# Ranking single changes in a minibinder against dynein light chain roadblock-type 2

Target, dynein light chain roadblock-type 2 from Syngnathidae: MRHFRRGHFRVRHFCFHWQLEDAGIVTNKMAEVEESLQRVEANRTVIGTIVANKEGIPVRSTFENSKAAKYAGLLRHLTIMATSTVRDIDPQNNLTVLRIGTKNQEIMIAPENDCLVIVLQRCDG

Starting minibinder, 77 residues: GKILVPLIYTMEKSEEGIAVGIDENGKPKVKRVGPDEEVDFDEVDKELLEELKKSKAFRDLVEFAKKVEKEKFEDLQ

The site had two main parts. The binder's first strand ran alongside target strand T96–G101, and the loop after it reached target Q92–N94. The binder's second helix lay against the target's helical face, from about Y71 to D88.

All structures and effects here were computed rather than measured, with each effect derived by comparing predicted interfaces. Each variant was made from the running best, initially the starting design.

## P6→K

Binder P6, in the first strand, rested against target F14 and G101 and shared a backbone hydrogen bond with G101. The lysine variant was predicted to bind far more weakly than the running best.

The pose shifted: K6 paired with target R99, binder L4 took over G101, and binder I8 lost its bond to R99. This suggests that the strand had slipped into a poorer register. Proline stayed.

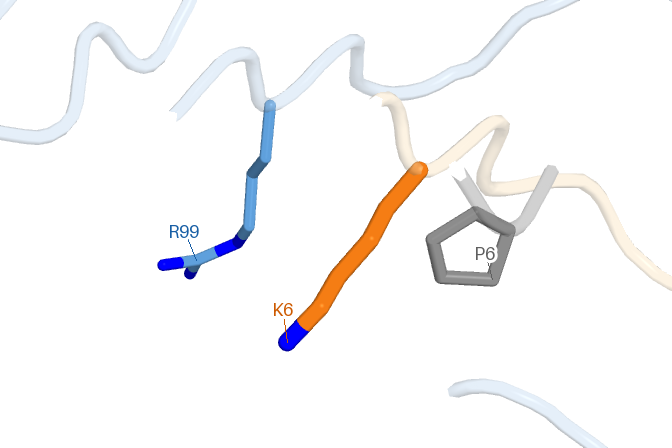
P6→K near target R99, with the old binder laid onto the new pose, the old side chain in gray, the new one in orange and the target in blue. Throughout, dashed lines are the polar contacts of just the one model drawn; the text follows the consensus of the predictions, so the two can differ.

## Y9→R

Further along that strand, binder Y9 lay against target V86 and L95. Arginine lowered the predicted affinity sharply and was dropped.

This variant could not be placed reliably on the target, so its contacts were unknown. A charged group was probably a poor substitute for a ring beside these nonpolar side chains.

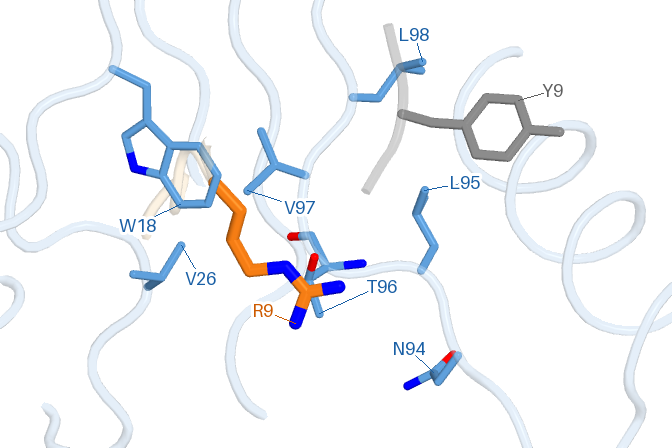
Y9→R laid onto the earlier design's pose, with target W18, V26 and N94–L98.

## F64→S

Binder F64, in the second helix, sat among target L74, H77, L78 and M81. When serine was introduced, modelled binding declined steeply, so F64 was retained.

No dependable binding arrangement emerged. Serine is small and polar, and presumably could not cover the largely hydrophobic patch that the ring had spanned.

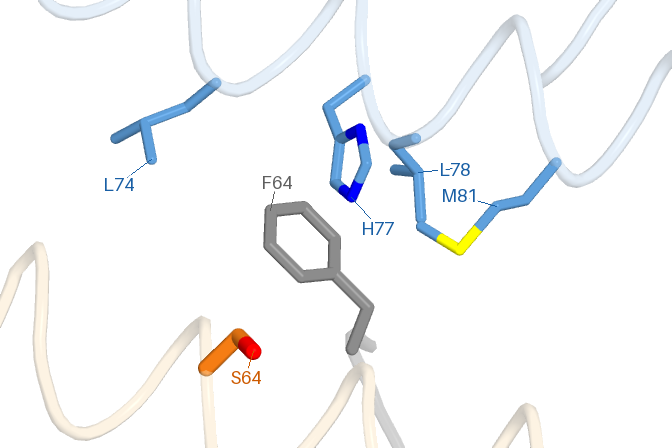
F64→S laid onto the earlier design's pose, with target L74, H77, L78 and M81.

## S55→K

In the loop between the binder's helices, S55 touched target D88 and hydrogen-bonded to it. With lysine there, computed binding moved far downward, and serine stayed.

Lysine beside aspartate might look like a ready salt bridge, but the prediction gave no trustworthy pose. The spot probably suited a short hydrogen-bonding group and left little room for a long chain.

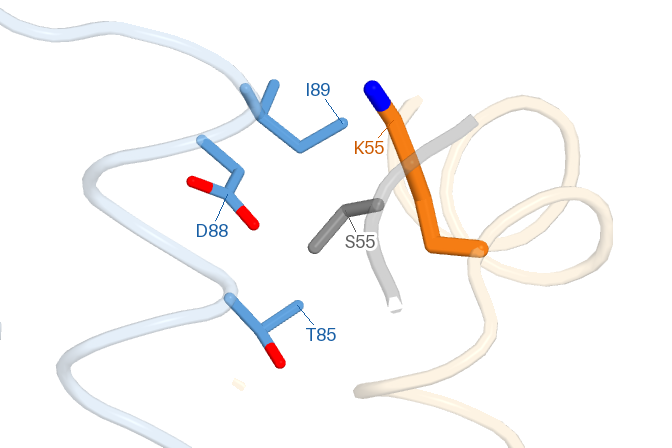
S55→K with target T85, D88 and I89.

## K13→N

Binder K13, in the loop after the first strand, contacted and hydrogen-bonded to target Q92 and N93. The asparagine variant was expected to bind on par with the running best and was not adopted.

N13 preserved the hydrogen bonds, though it no longer nestled against Q92, while binder L7 and Y9 added contacts nearby. Lysine's length and charge seemed dispensable here.

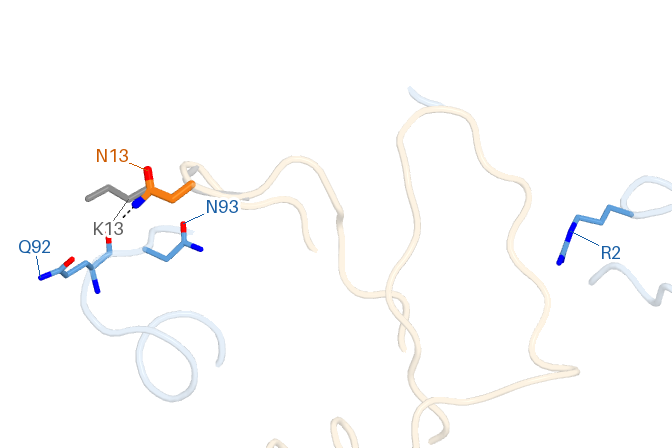
K13→N with target R2, Q92 and N93.

## F73→L

Late in the second helix, binder F73 met target Y71, L75 and I107. Leucine left the predicted affinity about the same, and F73 remained.

L73 still reached target Y71 and I107 but not L75, with a few contacts traded elsewhere. A smaller hydrophobic side chain could apparently do much of the ring's job.

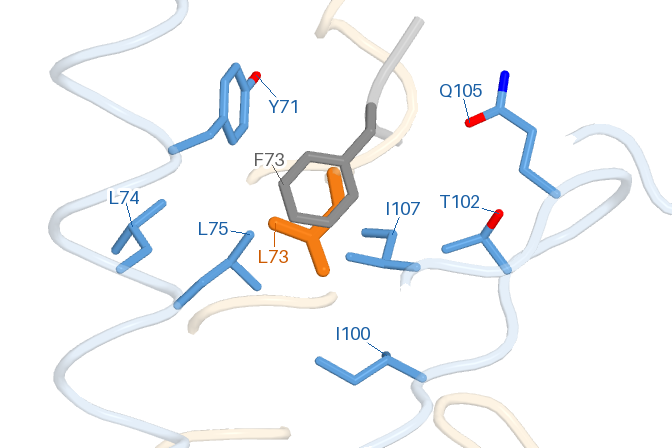
F73→L among target residues including Y71, L75, I100 and I107.

## K72→V

Its neighbour, binder K72, only grazed target Y71. When valine was introduced, predicted binding improved, and this variant became the running best.

V72 settled against target Y71 and L74. Binder V68 gained target L78, binder E71 formed a hydrogen bond with target K70, and binder F73 exchanged target Y71 and L75 for I100. A compact nonpolar group probably suited this aromatic and aliphatic surface better than lysine, letting the helix seat differently. All later variants carried V72.

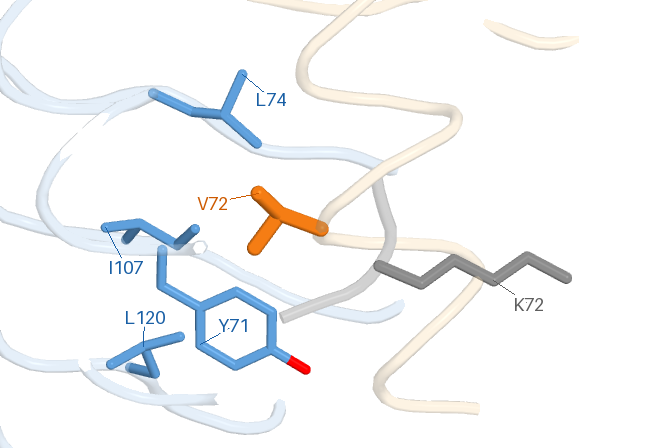
K72→V with target Y71, L74, I107 and L120, the old binder laid onto the new pose.

## D36→T

Binder D36, in a loop, made only glancing contact with target R10 and R12. After the change to threonine, computed binding moved neither clearly up nor down, so aspartate stayed.

T36 just brushed R10. Despite the nearby arginines, the negative charge had probably contributed little at this fringe of the interface.

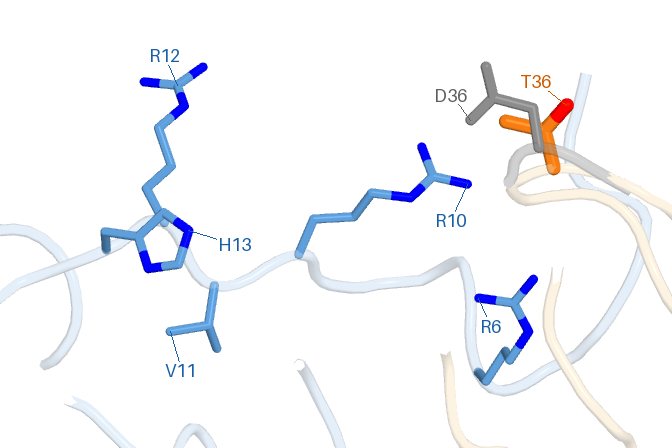
D36→T with target R6 and R10–H13.

## L61→K

Binder L61, in the second helix, fitted against target L78, M81 and A82. The predicted consequence of lysine for complex formation was a large loss, and the change was discarded.

The variant's position on the target was too uncertain to read contacts from. The likely problem was the cost of stripping water from a charge to put it on a nonpolar patch.

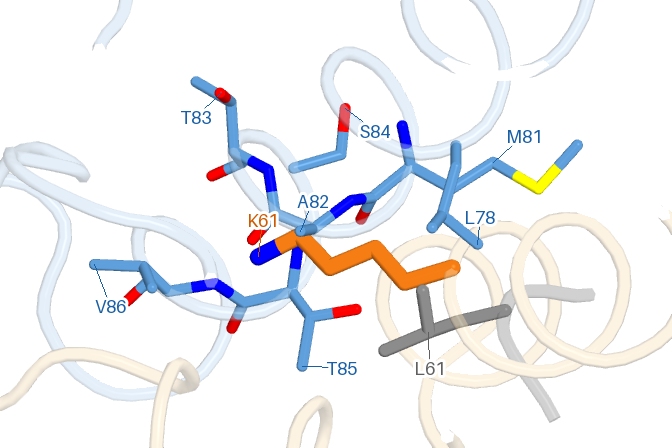
L61→K laid onto the earlier design's pose, with target L78 and M81–V86.

## I8→F

In the running best, I8 of the binder's first strand only skimmed target V97 and L98. With phenylalanine in its place, modelled binding held steady, and I8 was kept.

F8 had similarly faint contact with target L95, V97 and L98. The extra bulk apparently found no snug fit.

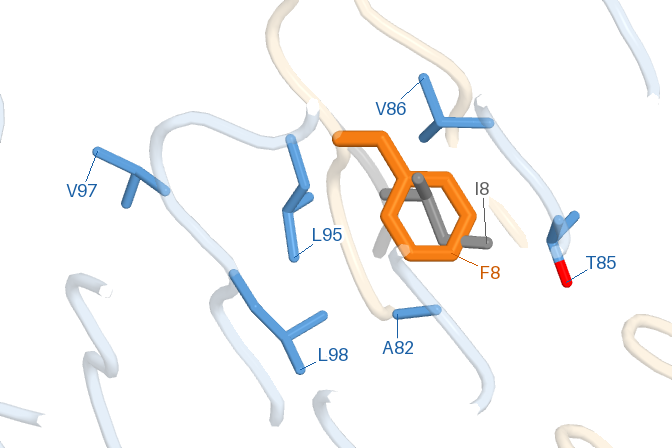
I8→F with target residues including L95, V97 and L98.

## V68→L

Binder V68, in the second helix, bridged target L78 and I100. The leucine variant was predicted to bind about as well as the running best and was not carried forward.

L68 kept those partners and added target L74, but binder K67, E71 and V72 all lost contact with L74. The longer side chain seemed to redistribute packing without a net benefit.

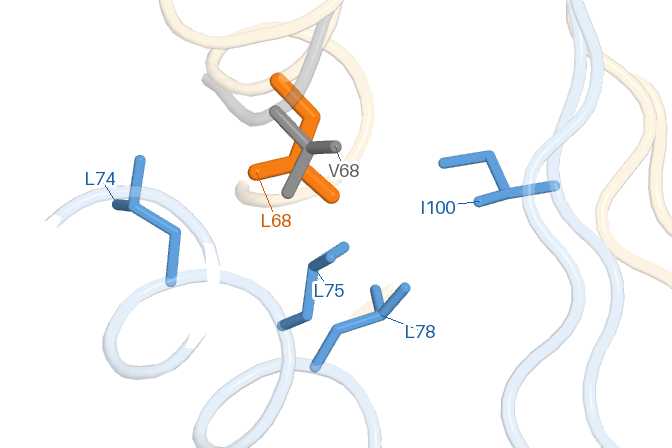
V68→L with target L74, L75, L78 and I100.

## A65→W

One helical turn earlier, binder A65 scarcely reached target L78 and I100. Tryptophan left the computed affinity essentially unchanged, so alanine stayed.

W65 pressed against both residues, and gains elsewhere included a salt bridge from binder R32 to target D90. However, binder D60 lost target M81, V68 lost target I100, and E12 lost a hydrogen bond to target N93. The gains and losses may have cancelled.

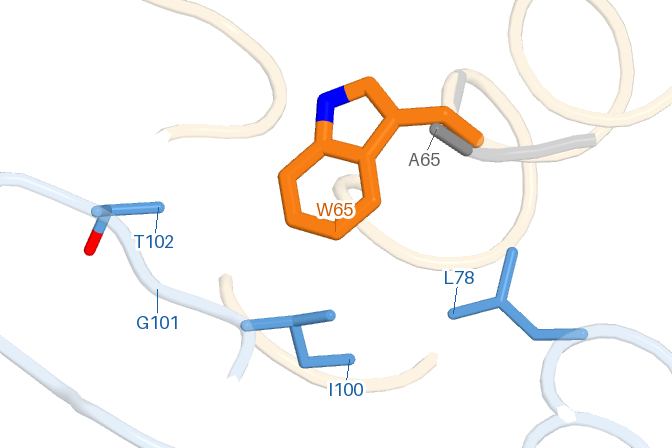
A65→W with target L78, I100, G101 and T102.

## E12→S

Binder E12, just past the first strand, made a backbone hydrogen bond to target N93. Serine made no appreciable difference to predicted complex formation and was not kept.

S12 had no consistent target partner, while binder I18 gained contact with target I89. The glutamate side chain appeared to matter little.

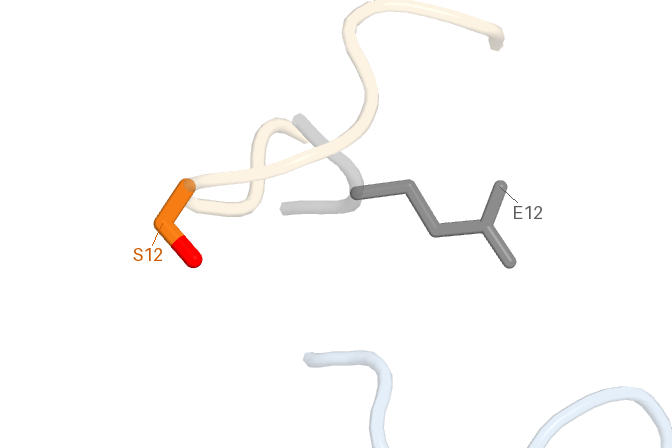
E12→S with the old binder laid onto the new pose and no target residue close enough to draw.

## E51→I

In the binder's first helix, E51 lightly touched target I89. When isoleucine was introduced, expected binding stayed level, and glutamate remained.

I51 made no lasting contact with the target. Merely being near an isoleucine was apparently not enough to create a hydrophobic pairing.

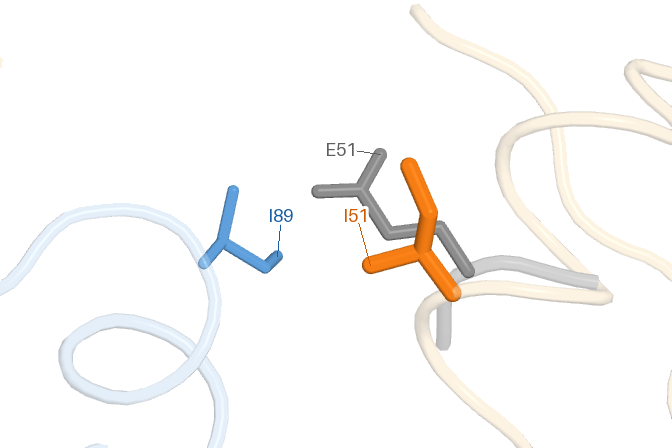
E51→I with target I89.

## I8→V

Binder I8, with its marginal contacts to target V97 and L98, was shortened to valine. Predicted binding moved neither up nor down to speak of, so I8 stayed.

V8 touched target F14 and made a backbone hydrogen bond with R99, while binder L76 lost target I47. Together with I8→F, this suggested a strand position tolerant of hydrophobic side chains of different sizes.

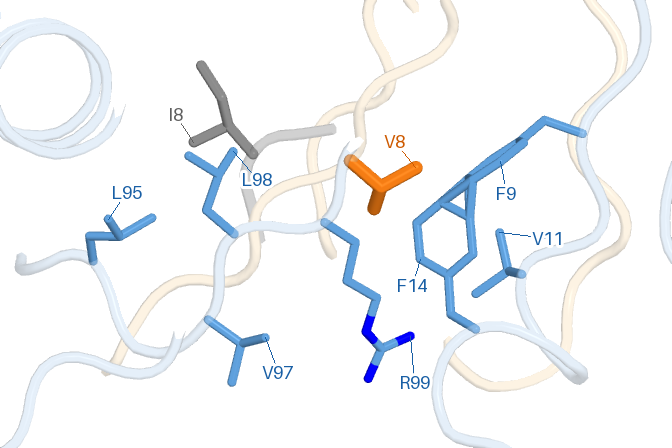
I8→V with target residues including F14, V97, L98 and R99.

## L61→R

Binder L61, seated on target L78, M81 and A82, was changed to arginine. This variant was predicted to bind far more weakly than the running best, and leucine was retained.

R61 kept M81 and hydrogen-bonded to target T85, but gave up L78 and A82. Binder E71 also lost its hydrogen bond and salt bridge to target K70. As with lysine, a long charged chain probably could not replace leucine's hydrophobic fit, even with a polar partner available.

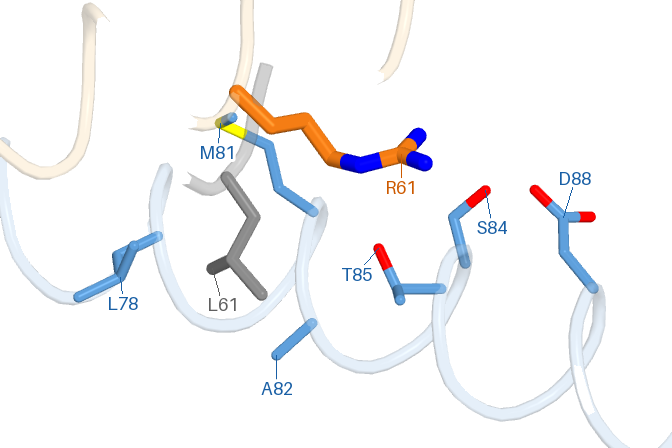
L61→R with target residues including L78, M81, A82 and T85.

## A65→V

Binder A65, at the limit of contact with target L78 and I100, was changed to valine. This kept the modelled affinity about where it was and was not adopted.

V65 made firmer contact with I100. Since neither valine nor tryptophan helped, filling this space seemed to offer little.

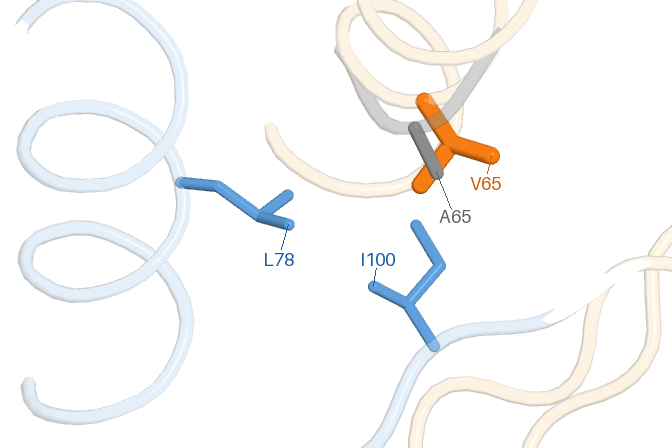
A65→V with target L78 and I100.

## P6→Y

In the running best, binder P6 only brushed target R99 and I100. The predicted consequence of tyrosine for complex formation was a gain, and this variant became the running best.

Y6 lay against target V11, G101, T102 and E106, paired its backbone with G101 and hydrogen-bonded to E106. Binder L7 gained target L78, and binder M11 and K13 gained hydrogen bonds to target T96 and Q92, respectively, while binder F73 lost target E106. Tyrosine has the backbone NH that proline lacks, but so does lysine, which fared badly in the starting design. The likelier explanation was the side chain, a broad ring tipped with a hydrogen-bonding hydroxyl.

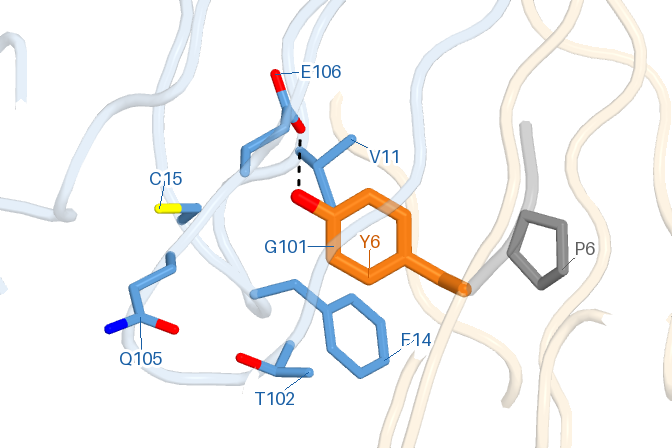
P6→Y with target residues including V11, G101, T102 and E106.

## P6→Y + K72→V

The overall best carried P6→Y + K72→V. It ranked far above the starting design in predicted binding, and its interface was modelled with confidence.

Final sequence: GKILVYLIYTMEKSEEGIAVGIDENGKPKVKRVGPDEEVDFDEVDKELLEELKKSKAFRDLVEFAKKVEKEVFEDLQ

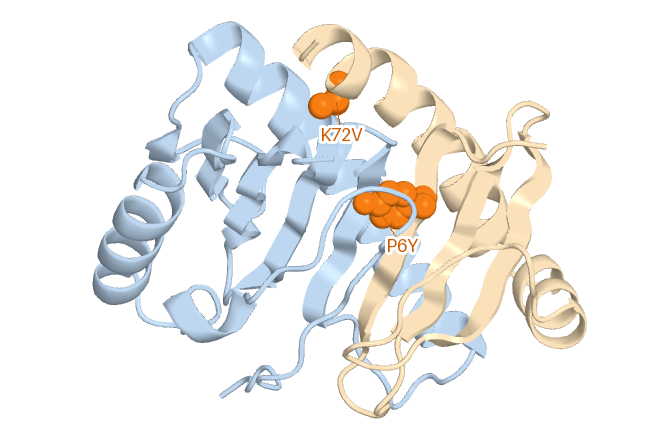
The whole final complex, with the target in pale blue, the binder in pale orange and the side chains from P6→Y + K72→V as orange spheres.

## What this target wants from a binder

The predictions favored a binder strand paired with target T96–G101, together with a helix presenting a hydrophobic face to target Y71, L74, L78 and M81. On the strand, they preferred tyrosine at binder position 6, reaching target V11 and E106, and Y9 against target V86 and L95. On the helix, they favored the nonpolar L61 and F64 and a compact hydrophobic residue, valine, at 72. In the loop before that helix, the small polar S55 suited target D88.

The changes to avoid were long, positively charged side chains at binder positions 6, 9, 55 and 61, and a small polar one at 64. The substitutions tried at 8, 12, 13, 36, 51, 65, 68 and 73 were tolerated without a predicted gain. Extra bulk alone did not help at 8, 65 or 68, so the predictions favored preserving the central contacts and matching side-chain chemistry to the target at 6 and 72.